Recognition of a phage tail protein by a nanobody

The target is a phage tail protein from Lactobacillaceae, or possibly one domain of it. Its site is mostly helical, mixes polar and hydrophobic side chains, and extends through a loop toward the acidic C-terminal end.

Target sequence: MSVKISAKQELGVTKLFEVKESNKNIRATWELQKMMTKLSIVQETVGDSPADFEKVIDTMLDVQTKTINYIVNTLGLDDKQAAKVDEMEFNDTMTFAVRISSELLHIEAQPADEKETGLED

Starting nanobody: QVQLVQSGGGLVQAGGSLRLSCAASVRISSLLSMGWYRQAPGKQRELVADITFAGLTIYADSGKGRFTISRDNAKNTVYLQMNRLKPEDTAVYYCHALSIRGGFERAWGQGTQVTVSS

The predicted pose of the binder on its target:
Amino acid sequence: MSVKISAKQELGVTKLFEVKESNKNIRATWELQKMMTKLSIVQETVGDSPADFEKVIDTMLDVQTKTINYIVNTLGLDDKQAAKVDEMEFNDTMTFAVRISSELLHIEAQPADEKETGLED
Amino acid sequence: QVQLVQSGGGLVQAGGSLRLSCAASVRISSLLSMGWYRQAPGKQRELVADITFAGLTIYADSGKGRFTISRDNAKNTVYLQMNRLKPEDTAVYYCHALSIRGGFERAWGQGTQVTVSS
């Protein structure tokens, strides 16, 4: 099985990327989710010490590198496309990775006809 | 801004059970994760449990085997079932949500006291 993933907004290409639902890609996707959760946990549980600050920075750098690598490897990007990902704002890179992850895992989309659940943002 | 409203908590004897609930103002399937943290007086806040948008659960060692996080997308709510409670579980428990929208926006519930008497 495979999914076709658009990167038009992120990379400016109209061709869809065909991504296999391989054990390798699925495992990488779960590792991405664990890594993003680790960042949140570190951010929410540290104190104010210099060692705690360094831990947050090290985790953020690790997450950035692994998120970029996830996108590049999962979509099979060439060097020019990978450079475009590296030039994105970090939050946009994270959003891109989360969308790829969601599509690979077939996580339930929010269909246009599905009723909102209640409370507004 | 995501708003989180908690319910549950209170006083319970050691060995008892409580279930905490947290309702979100947005669809919880659109959040990167939701979870529970706790903080006892004079201690750093610590993770209790987290559940990702794909349903992966993560538990801190202190509650592993006794606590279960779950979610109900139809009710827009995340639950923490706490069994075999111990006095050291006494803390204020906070619901937490993480959204990637707007640069890792974080939301916290109002907090609920859980007190476990011996």
């Amino acid at each position: 099985m495979s999914v076709k993933i658009s990167a038009k907004q992120e990379l400016g290409v109209t061709k869809l990327f065909e991504v296999k639902e391989s054990n390798k890609n699925i495992r990488a996707t779960w590792e991405l989710q664990k890594m993003m959760t680790k960042l949140s946990i570190v951010q929410e549980t540290v104190g104010d010490s210099p060692a705690d600050f360094e831990k947050v920075i090290d985790t953020m750098l690790d997450v950035q590198t692994k998120t970029i690598n996830y996108i590049v490897n999962t979509l099979g990007l060439d060097d020019k496309q990978a450079a475009k990902v590296d030039e994105m704002e970090f939050n946009d890179t994270m959003t891109f990775a989360v969308r790829i992850s969601s599509e690979l895992l077939h996580i339930e989309a929010q269909p246009a006809d599905e009723k909102e659940t209640g409370l507004e943002d | 801004q995501v708003q989180l409203v908690q319910s549950g908590g209170g006083l319970v004897q050691a060995g008892g059970s409580l279930r905490l609930s947290c309702a979100a103002s947005v669809r919880i399937s659109s959040l990167l994760s939701m979870g529970w943290y706790r903080q006892a007086p004079g201690k750093q806040r610590e993770l209790v449990a987290d559940i990702t948008f794909a349903g992966l659960t993560i538990y801190a060692d202190s509650g592993k085997g006794r606590f279960t996080i779950s979610r109900d997308n139809a009710k827009n709510t995340v639950y923490l079932q706490m069994n075999r409670l111990k006095p050291e579980d006494t803390a204020v428990y906070y619901c937490h949500a993480l959204s990637i929208r707007g640069g890792f926006e974080r939301a916290w519930g109002q907090g609920t006291q859980v007190t476990v008497s011996s």

Residues are numbered sequentially along each chain, not by an antibody scheme. Initially, the binder's Y37, R45, H96, R106 and W108 gather around target E44. In its CDR2, T52 and F53 meet target Q33. In CDR3, I100 and F104 lie against target V98 and M94, while R27 of CDR1 pairs with target E116.

All structures and changes in binding described here come from computation, not experiment. Each mutant is compared with the parent, the best design up to that point.

1. I58→Y and I100→V together are predicted to weaken binding greatly. In the parent, I58 of CDR2 rests on target T37 and I100 on target V98. The mutant cannot be placed reliably on the target, so the effects of enlarging one side chain and shortening the other cannot be separated. Neither mutation is kept.

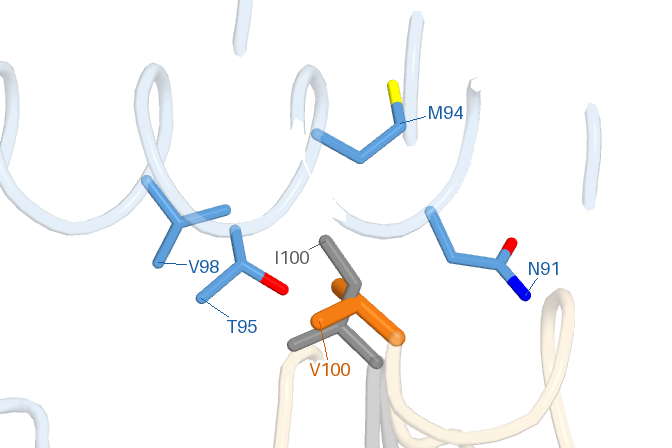
I100→V near target M94, T95 and V98, with the old side chain gray, the new one orange and target residues blue. Each close-up shows one of several predicted models, with close polar atoms joined by dashes; the text follows the consensus of the predictions, so the two can differ.

2. With A54→G in CDR2, the modelled interface improves. Alanine only grazes target Q33, L105 and I107, whereas glycine makes a backbone hydrogen bond to Q33. Losing the methyl group probably lets the loop settle closer. Binder T52 also gains packing against Q33, and binder R101 forms a salt bridge with target E114. This mutant becomes the parent.

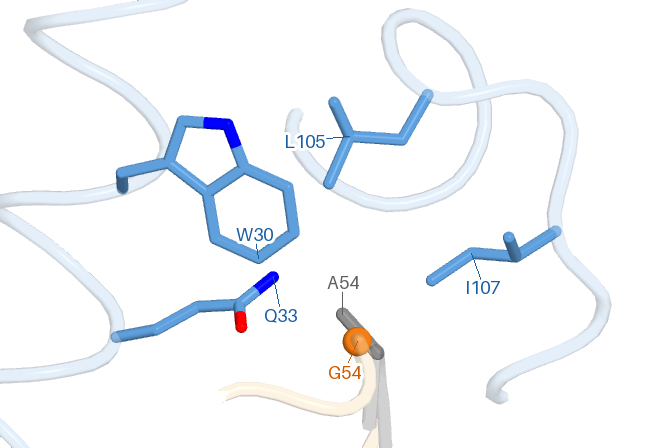
A54→G beside target W30, Q33, L105 and I107.

3. R106→L makes predicted affinity fall sharply. The CDR3 arginine forms a hydrogen bond to target Q43 and a salt bridge with target E44; leucine can do neither and simply leans on Q43. The binder shifts, and its H96 also leaves E44. New hydrogen bonds from binder Y37 and D50 evidently do not compensate, and the arginine stays.

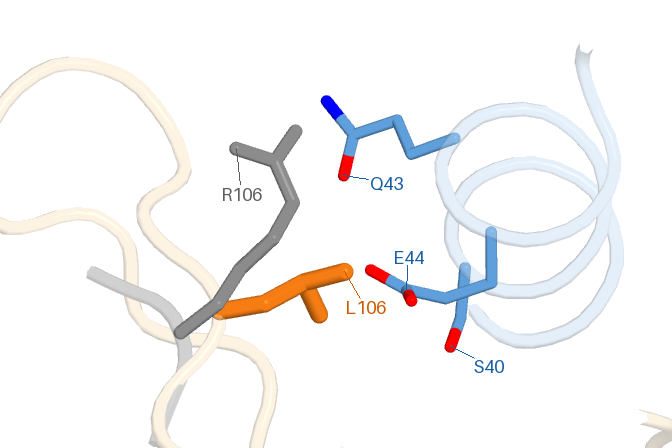
R106→L with target S40, Q43 and E44.

4. For F104→Y, the predicted effect is negative. Phenylalanine lies against target N91 and M94. Tyrosine keeps M94, reaches target L39 and F90, and bonds to N91 through its own backbone. The cost may lie elsewhere, since binder G54 loses its bond to target Q33 and binder I100 leaves target V98 for M94. The parent stands.

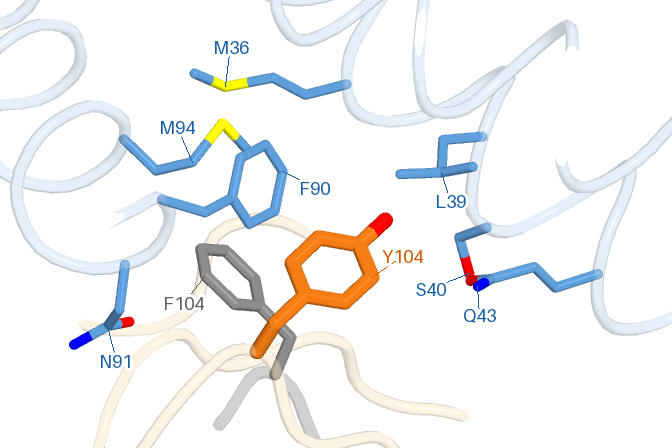
F104→Y among target L39, F90, N91 and M94.

5. When S29→L is combined with T52→V, the modelled interface deteriorates severely. The parent's S29, in CDR1, only skims the target's E108–Q110 loop, but its T52 hydrogen-bonds to target Q33. Valine has threonine's shape without its hydroxyl, which suggests a cause, although the pair yields no dependable structure and neither mutation can be singled out. Both are dropped.

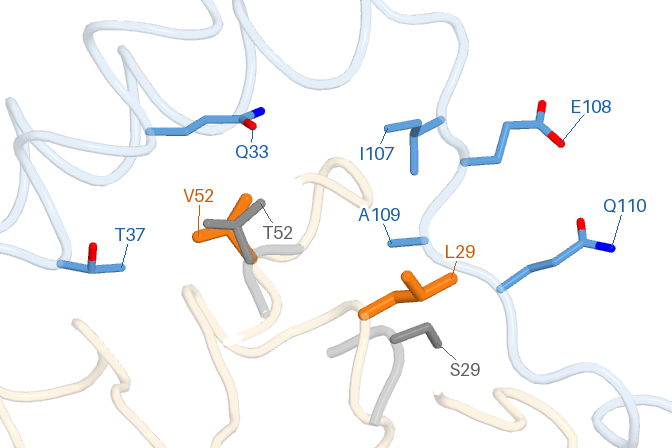
T52→V and S29→L with target Q33, T37 and I107 through Q110.

6. F104→V with R106→A is predicted to weaken binding. Both side chains shrink: valine gives up the ring's packing on target N91 and M94, and alanine loses the polar links to target Q43 and E44. Binder H96 again parts from E44. Either truncation could be responsible, and neither is retained.

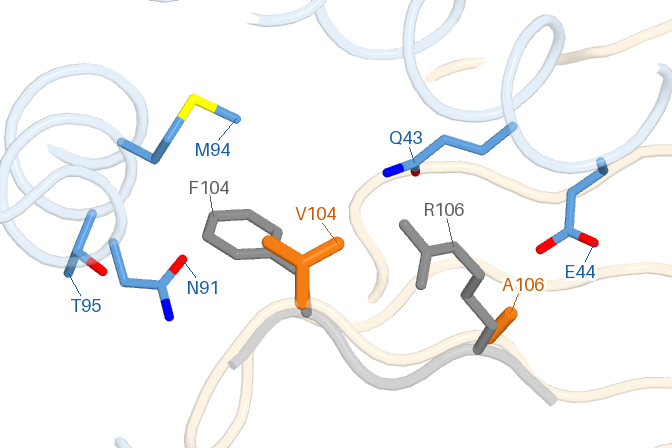
F104→V and R106→A facing target Q43, E44, N91 and M94.

7. Predicted affinity falls steeply for S30→G with T52→I. In the parent, S30 hardly reaches target P111, while T52 both packs against and bonds to target Q33. The mutant has no trustworthy binding geometry and is set aside. A second unfavorable pair lacking the T52 hydroxyl adds to the suspicion that this group matters, without proving it.

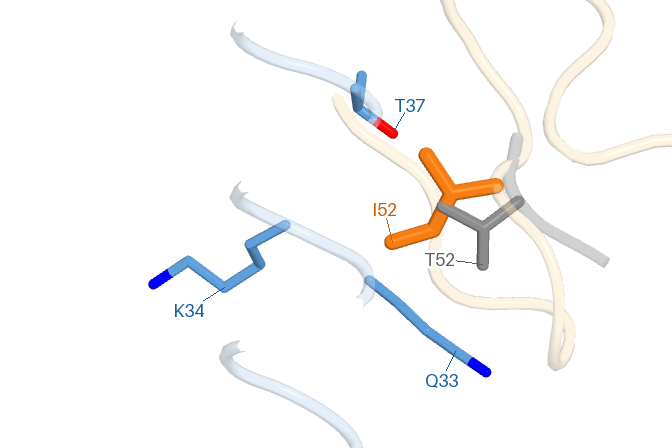
T52→I near target Q33, K34 and T37.

8. G54→K has a strongly negative predicted effect. Glycine brings its backbone within bonding distance of target Q33, and with lysine no convincing complex emerges. Since alanine is also inferior to glycine, the likely explanation is that the available space, or the loop's conformation, disfavors a side chain here. Glycine remains.

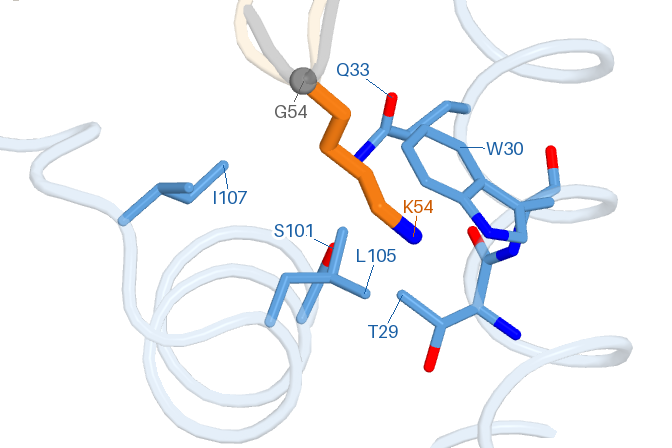
G54→K, overlaid on the parent's pose, with target W30, Q33, L105 and I107.

9. R106→Y is predicted to weaken binding severely. Tyrosine can donate a hydrogen bond, as the arginine does to target Q43, but has no positive charge to offer target E44. The mutant's placement is too uncertain to inspect; together with the leucine result, however, the outcome suggests that the salt bridge matters. The parent is unchanged.

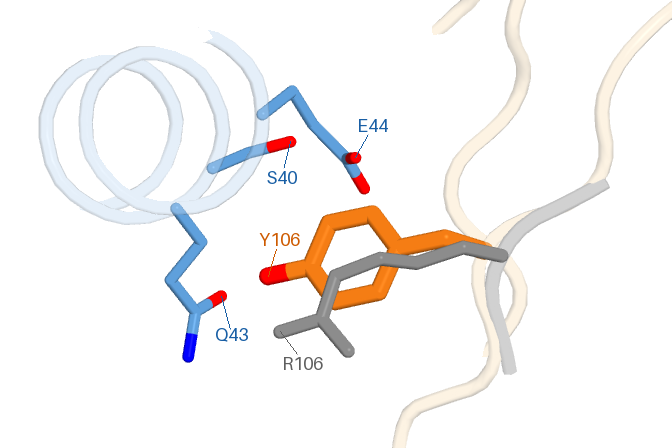
R106→Y, overlaid on the parent's pose, beside target S40, Q43 and E44.

10. I100→Q leaves predicted affinity about level. Isoleucine sits against target T95 and V98, whereas glutamine only brushes these and target Q110, and binder L32 loses contact with target M36. The contacts do not explain why the lost packing costs so little. Isoleucine is kept.

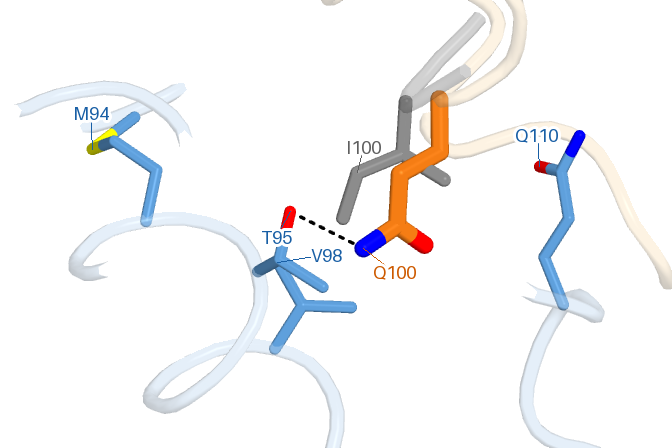
I100→Q near target T95, V98 and Q110.

11. For S29→T, the predicted effect is neutral. Both residues make only glancing contact with target E108 and A109, so the extra methyl group seems to have little to act on. The salt bridge from binder R101 to target E114 disappears without evident penalty. The mutation is not adopted.

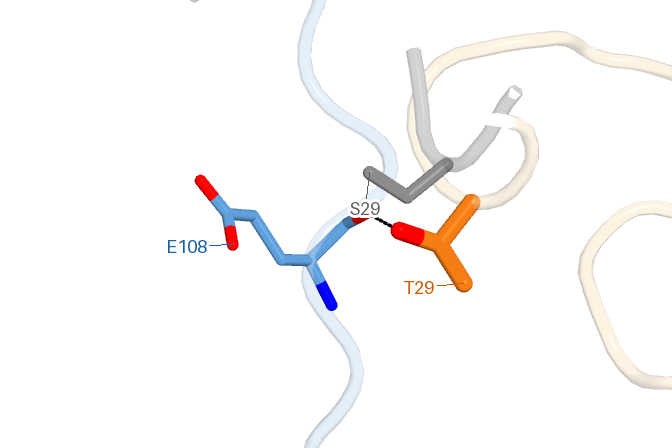
S29→T next to target E108.

12. S29→T paired with R101→S leaves the modelled interface no better or worse. Binder position 29 stays at the fringe of the target loop. In CDR3, serine abandons the arginine's packing on target P111 and E114, along with its salt bridge. That ion pair appears dispensable, perhaps because water competes well for exposed charges. The parent stands.

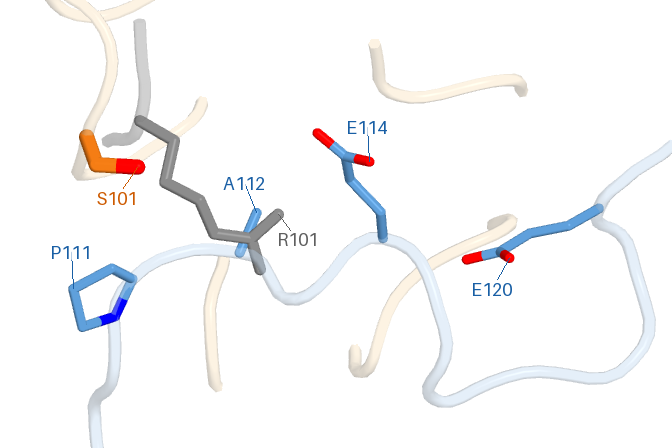
R101→S with target P111, A112, E114 and E120.

13. With F53→I, predicted affinity falls. The CDR2 ring spans target Q33, V98, S101, I107 and A109, joining the helices and the loop, while isoleucine holds only A109. Binder H96 also loses its hydrogen bond to target E44. A branched aliphatic group seems too small for this broad patch, and the mutant is discarded.

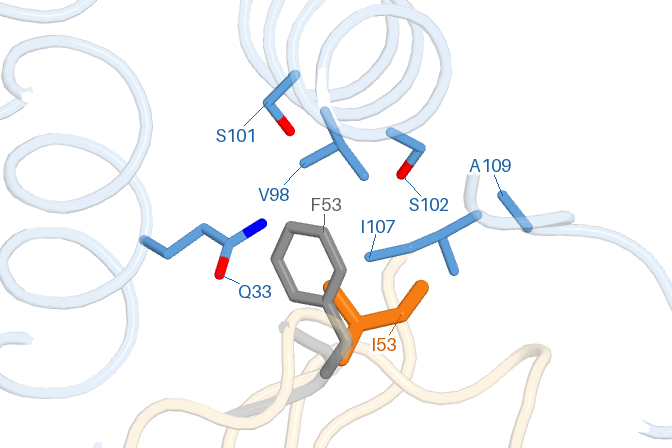
F53→I amid target Q33, V98, S101, I107 and A109.

14. F53→Y and I100→L together are predicted to strengthen binding. Tyrosine keeps a ring against target Q33 and V98 and adds a hydrogen bond to target S101, though it no longer packs against the loop. Leucine retains target T95 and V98 and extends to M94. Either the added polar bond or the wider hydrophobic contact could account for the gain, and both mutations pass into the new parent.

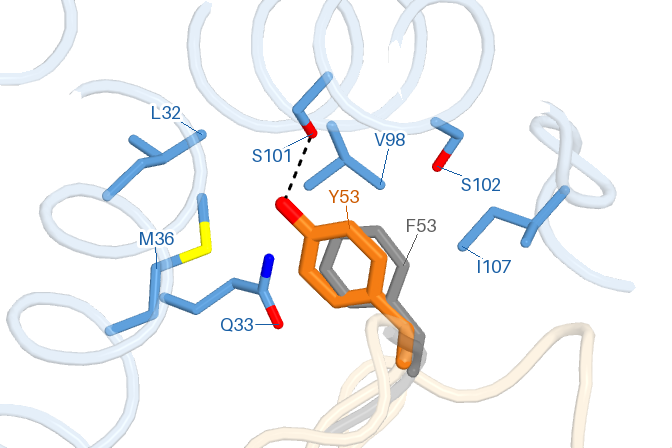
F53→Y with target Q33, V98, S101 and I107.

15. Predicted affinity rises with I28→L and L32→Y, both in CDR1. Binder position 28 has no persistent target contact before or after. At position 32, leucine touches target V98; tyrosine keeps that contact, packs against target M36, and hydrogen-bonds to target T37 and the backbone of Q33. A ring with a polar tip suits such a mixed surface and is the likelier contributor, though it is not tested alone. Both mutations are carried forward.

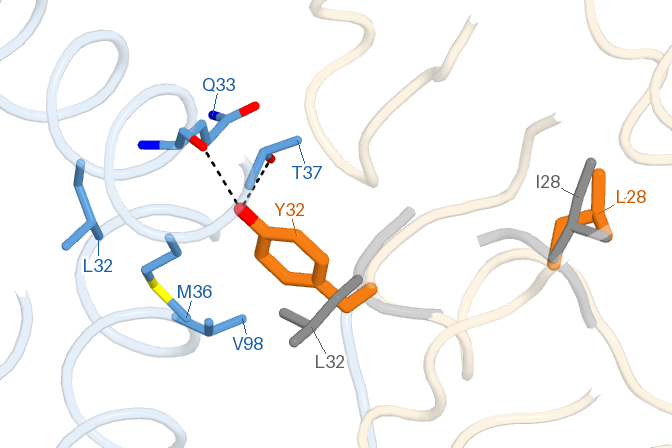
The binder's L32→Y and I28→L, with target Q33, M36, T37 and V98.

16. F104→W has a positive predicted effect. In this parent, phenylalanine contacts target M36, M94 and T95. Tryptophan covers target M36, N91, M94 and V98, and hydrogen-bonds to T95 and the N91 backbone. Tyrosine was unfavorable in an earlier parent, so the indole's particular shape and NH placement may matter more than added size or polarity alone. This mutant becomes the parent.

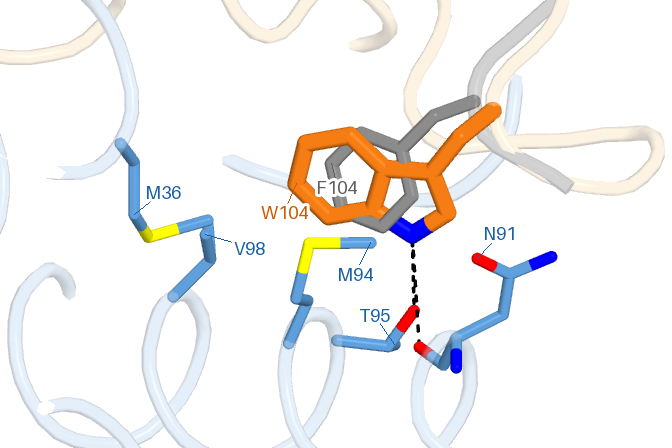
F104→W among target M36, N91, M94, T95 and V98.

17. With W104→F and R106→H, the modelled interface deteriorates markedly. Phenylalanine gives up the tryptophan's hydrogen bonds and its reach to target V98. Histidine hydrogen-bonds to target Q43 and E44 but, being mostly neutral, forms no salt bridge. Binder Y32 and H96 also lose their bonds to target T37 and E44, respectively. Undoing the previous gain presumably explains part of the loss, and the missing charge may add to it. Neither mutation is kept.

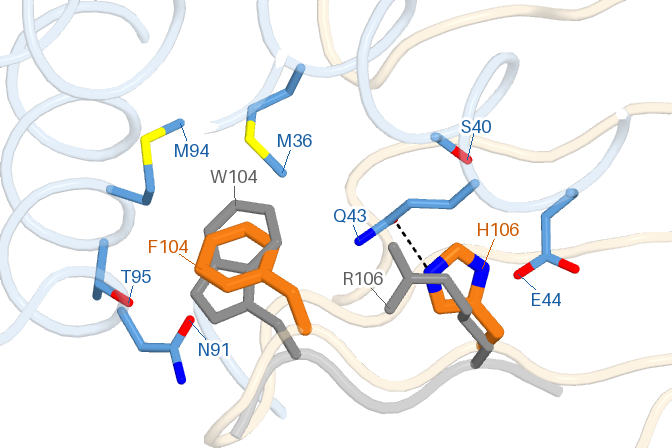
W104→F and R106→H with target M36, Q43, E44, N91 and M94.

18. R101→E makes no appreciable difference to predicted affinity. The arginine now rests on target A112 and E114 without a salt bridge, and glutamate makes no lasting contact. It can probably point into solvent, which would explain why charge reversal is tolerated near an acidic segment. The parent is retained.

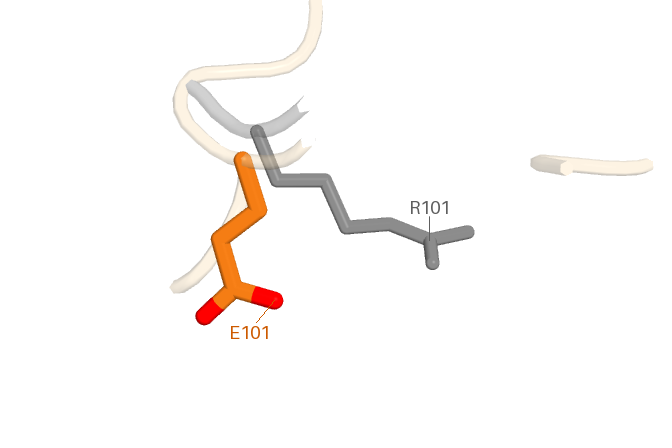
R101→E, with the parent overlaid on the mutant's pose and no target residue close enough to draw.

The best design is mutant 16, which carries I28→L, L32→Y, F53→Y, A54→G, I100→L and F104→W. Its interface is modelled with confidence, and its predicted binding is far better than that of the starting nanobody.

Final sequence: QVQLVQSGGGLVQAGGSLRLSCAASVRLSSLYSMGWYRQAPGKQRELVADITYGGLTIYADSGKGRFTISRDNAKNTVYLQMNRLKPEDTAVYYCHALSLRGGWERAWGQGTQVTVSS

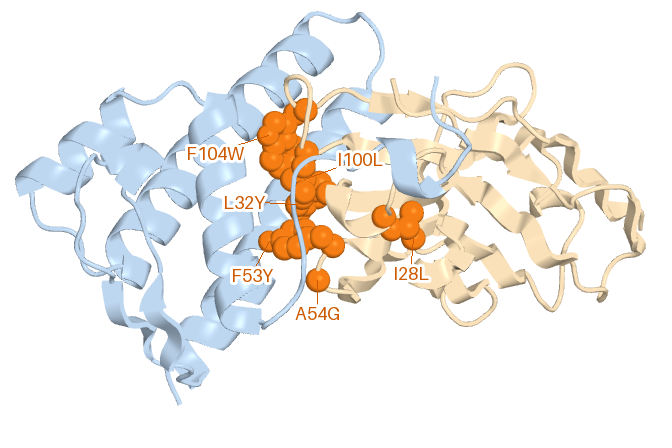
The final complex, with the target pale blue, the binder pale orange and side chains that differ from the start as orange spheres.

Against this target, the predictions favor aromatic side chains that can also form hydrogen bonds. Binder Y32, Y53 and W104 share the hydrophobic surface around target M36, M94 and V98, while bonding to its polar neighbors Q33, T37, N91, T95 and S101. The evidence is most direct for W104, because each tyrosine arrives with a second mutation. Isoleucine at binder position 53 and tyrosine at 104 are disfavored. Beside target Q33, the models prefer glycine at binder position 54 to alanine or lysine and, less certainly, threonine at 52 to a purely hydrophobic residue.

Positive charge is favored at target E44, where binder R106 joins H96 and the framework residues Y37, R45 and W108. Every mutant lacking R106 is predicted to bind more weakly, whereas binder position 101 accepts serine or glutamate, 29 accepts threonine, and 100 accepts glutamine. The predictions therefore favor keeping the arginine at target E44, avoiding bulk where the CDR2 backbone meets target Q33, and covering the surface around target V98 with rings whose polar groups find partners.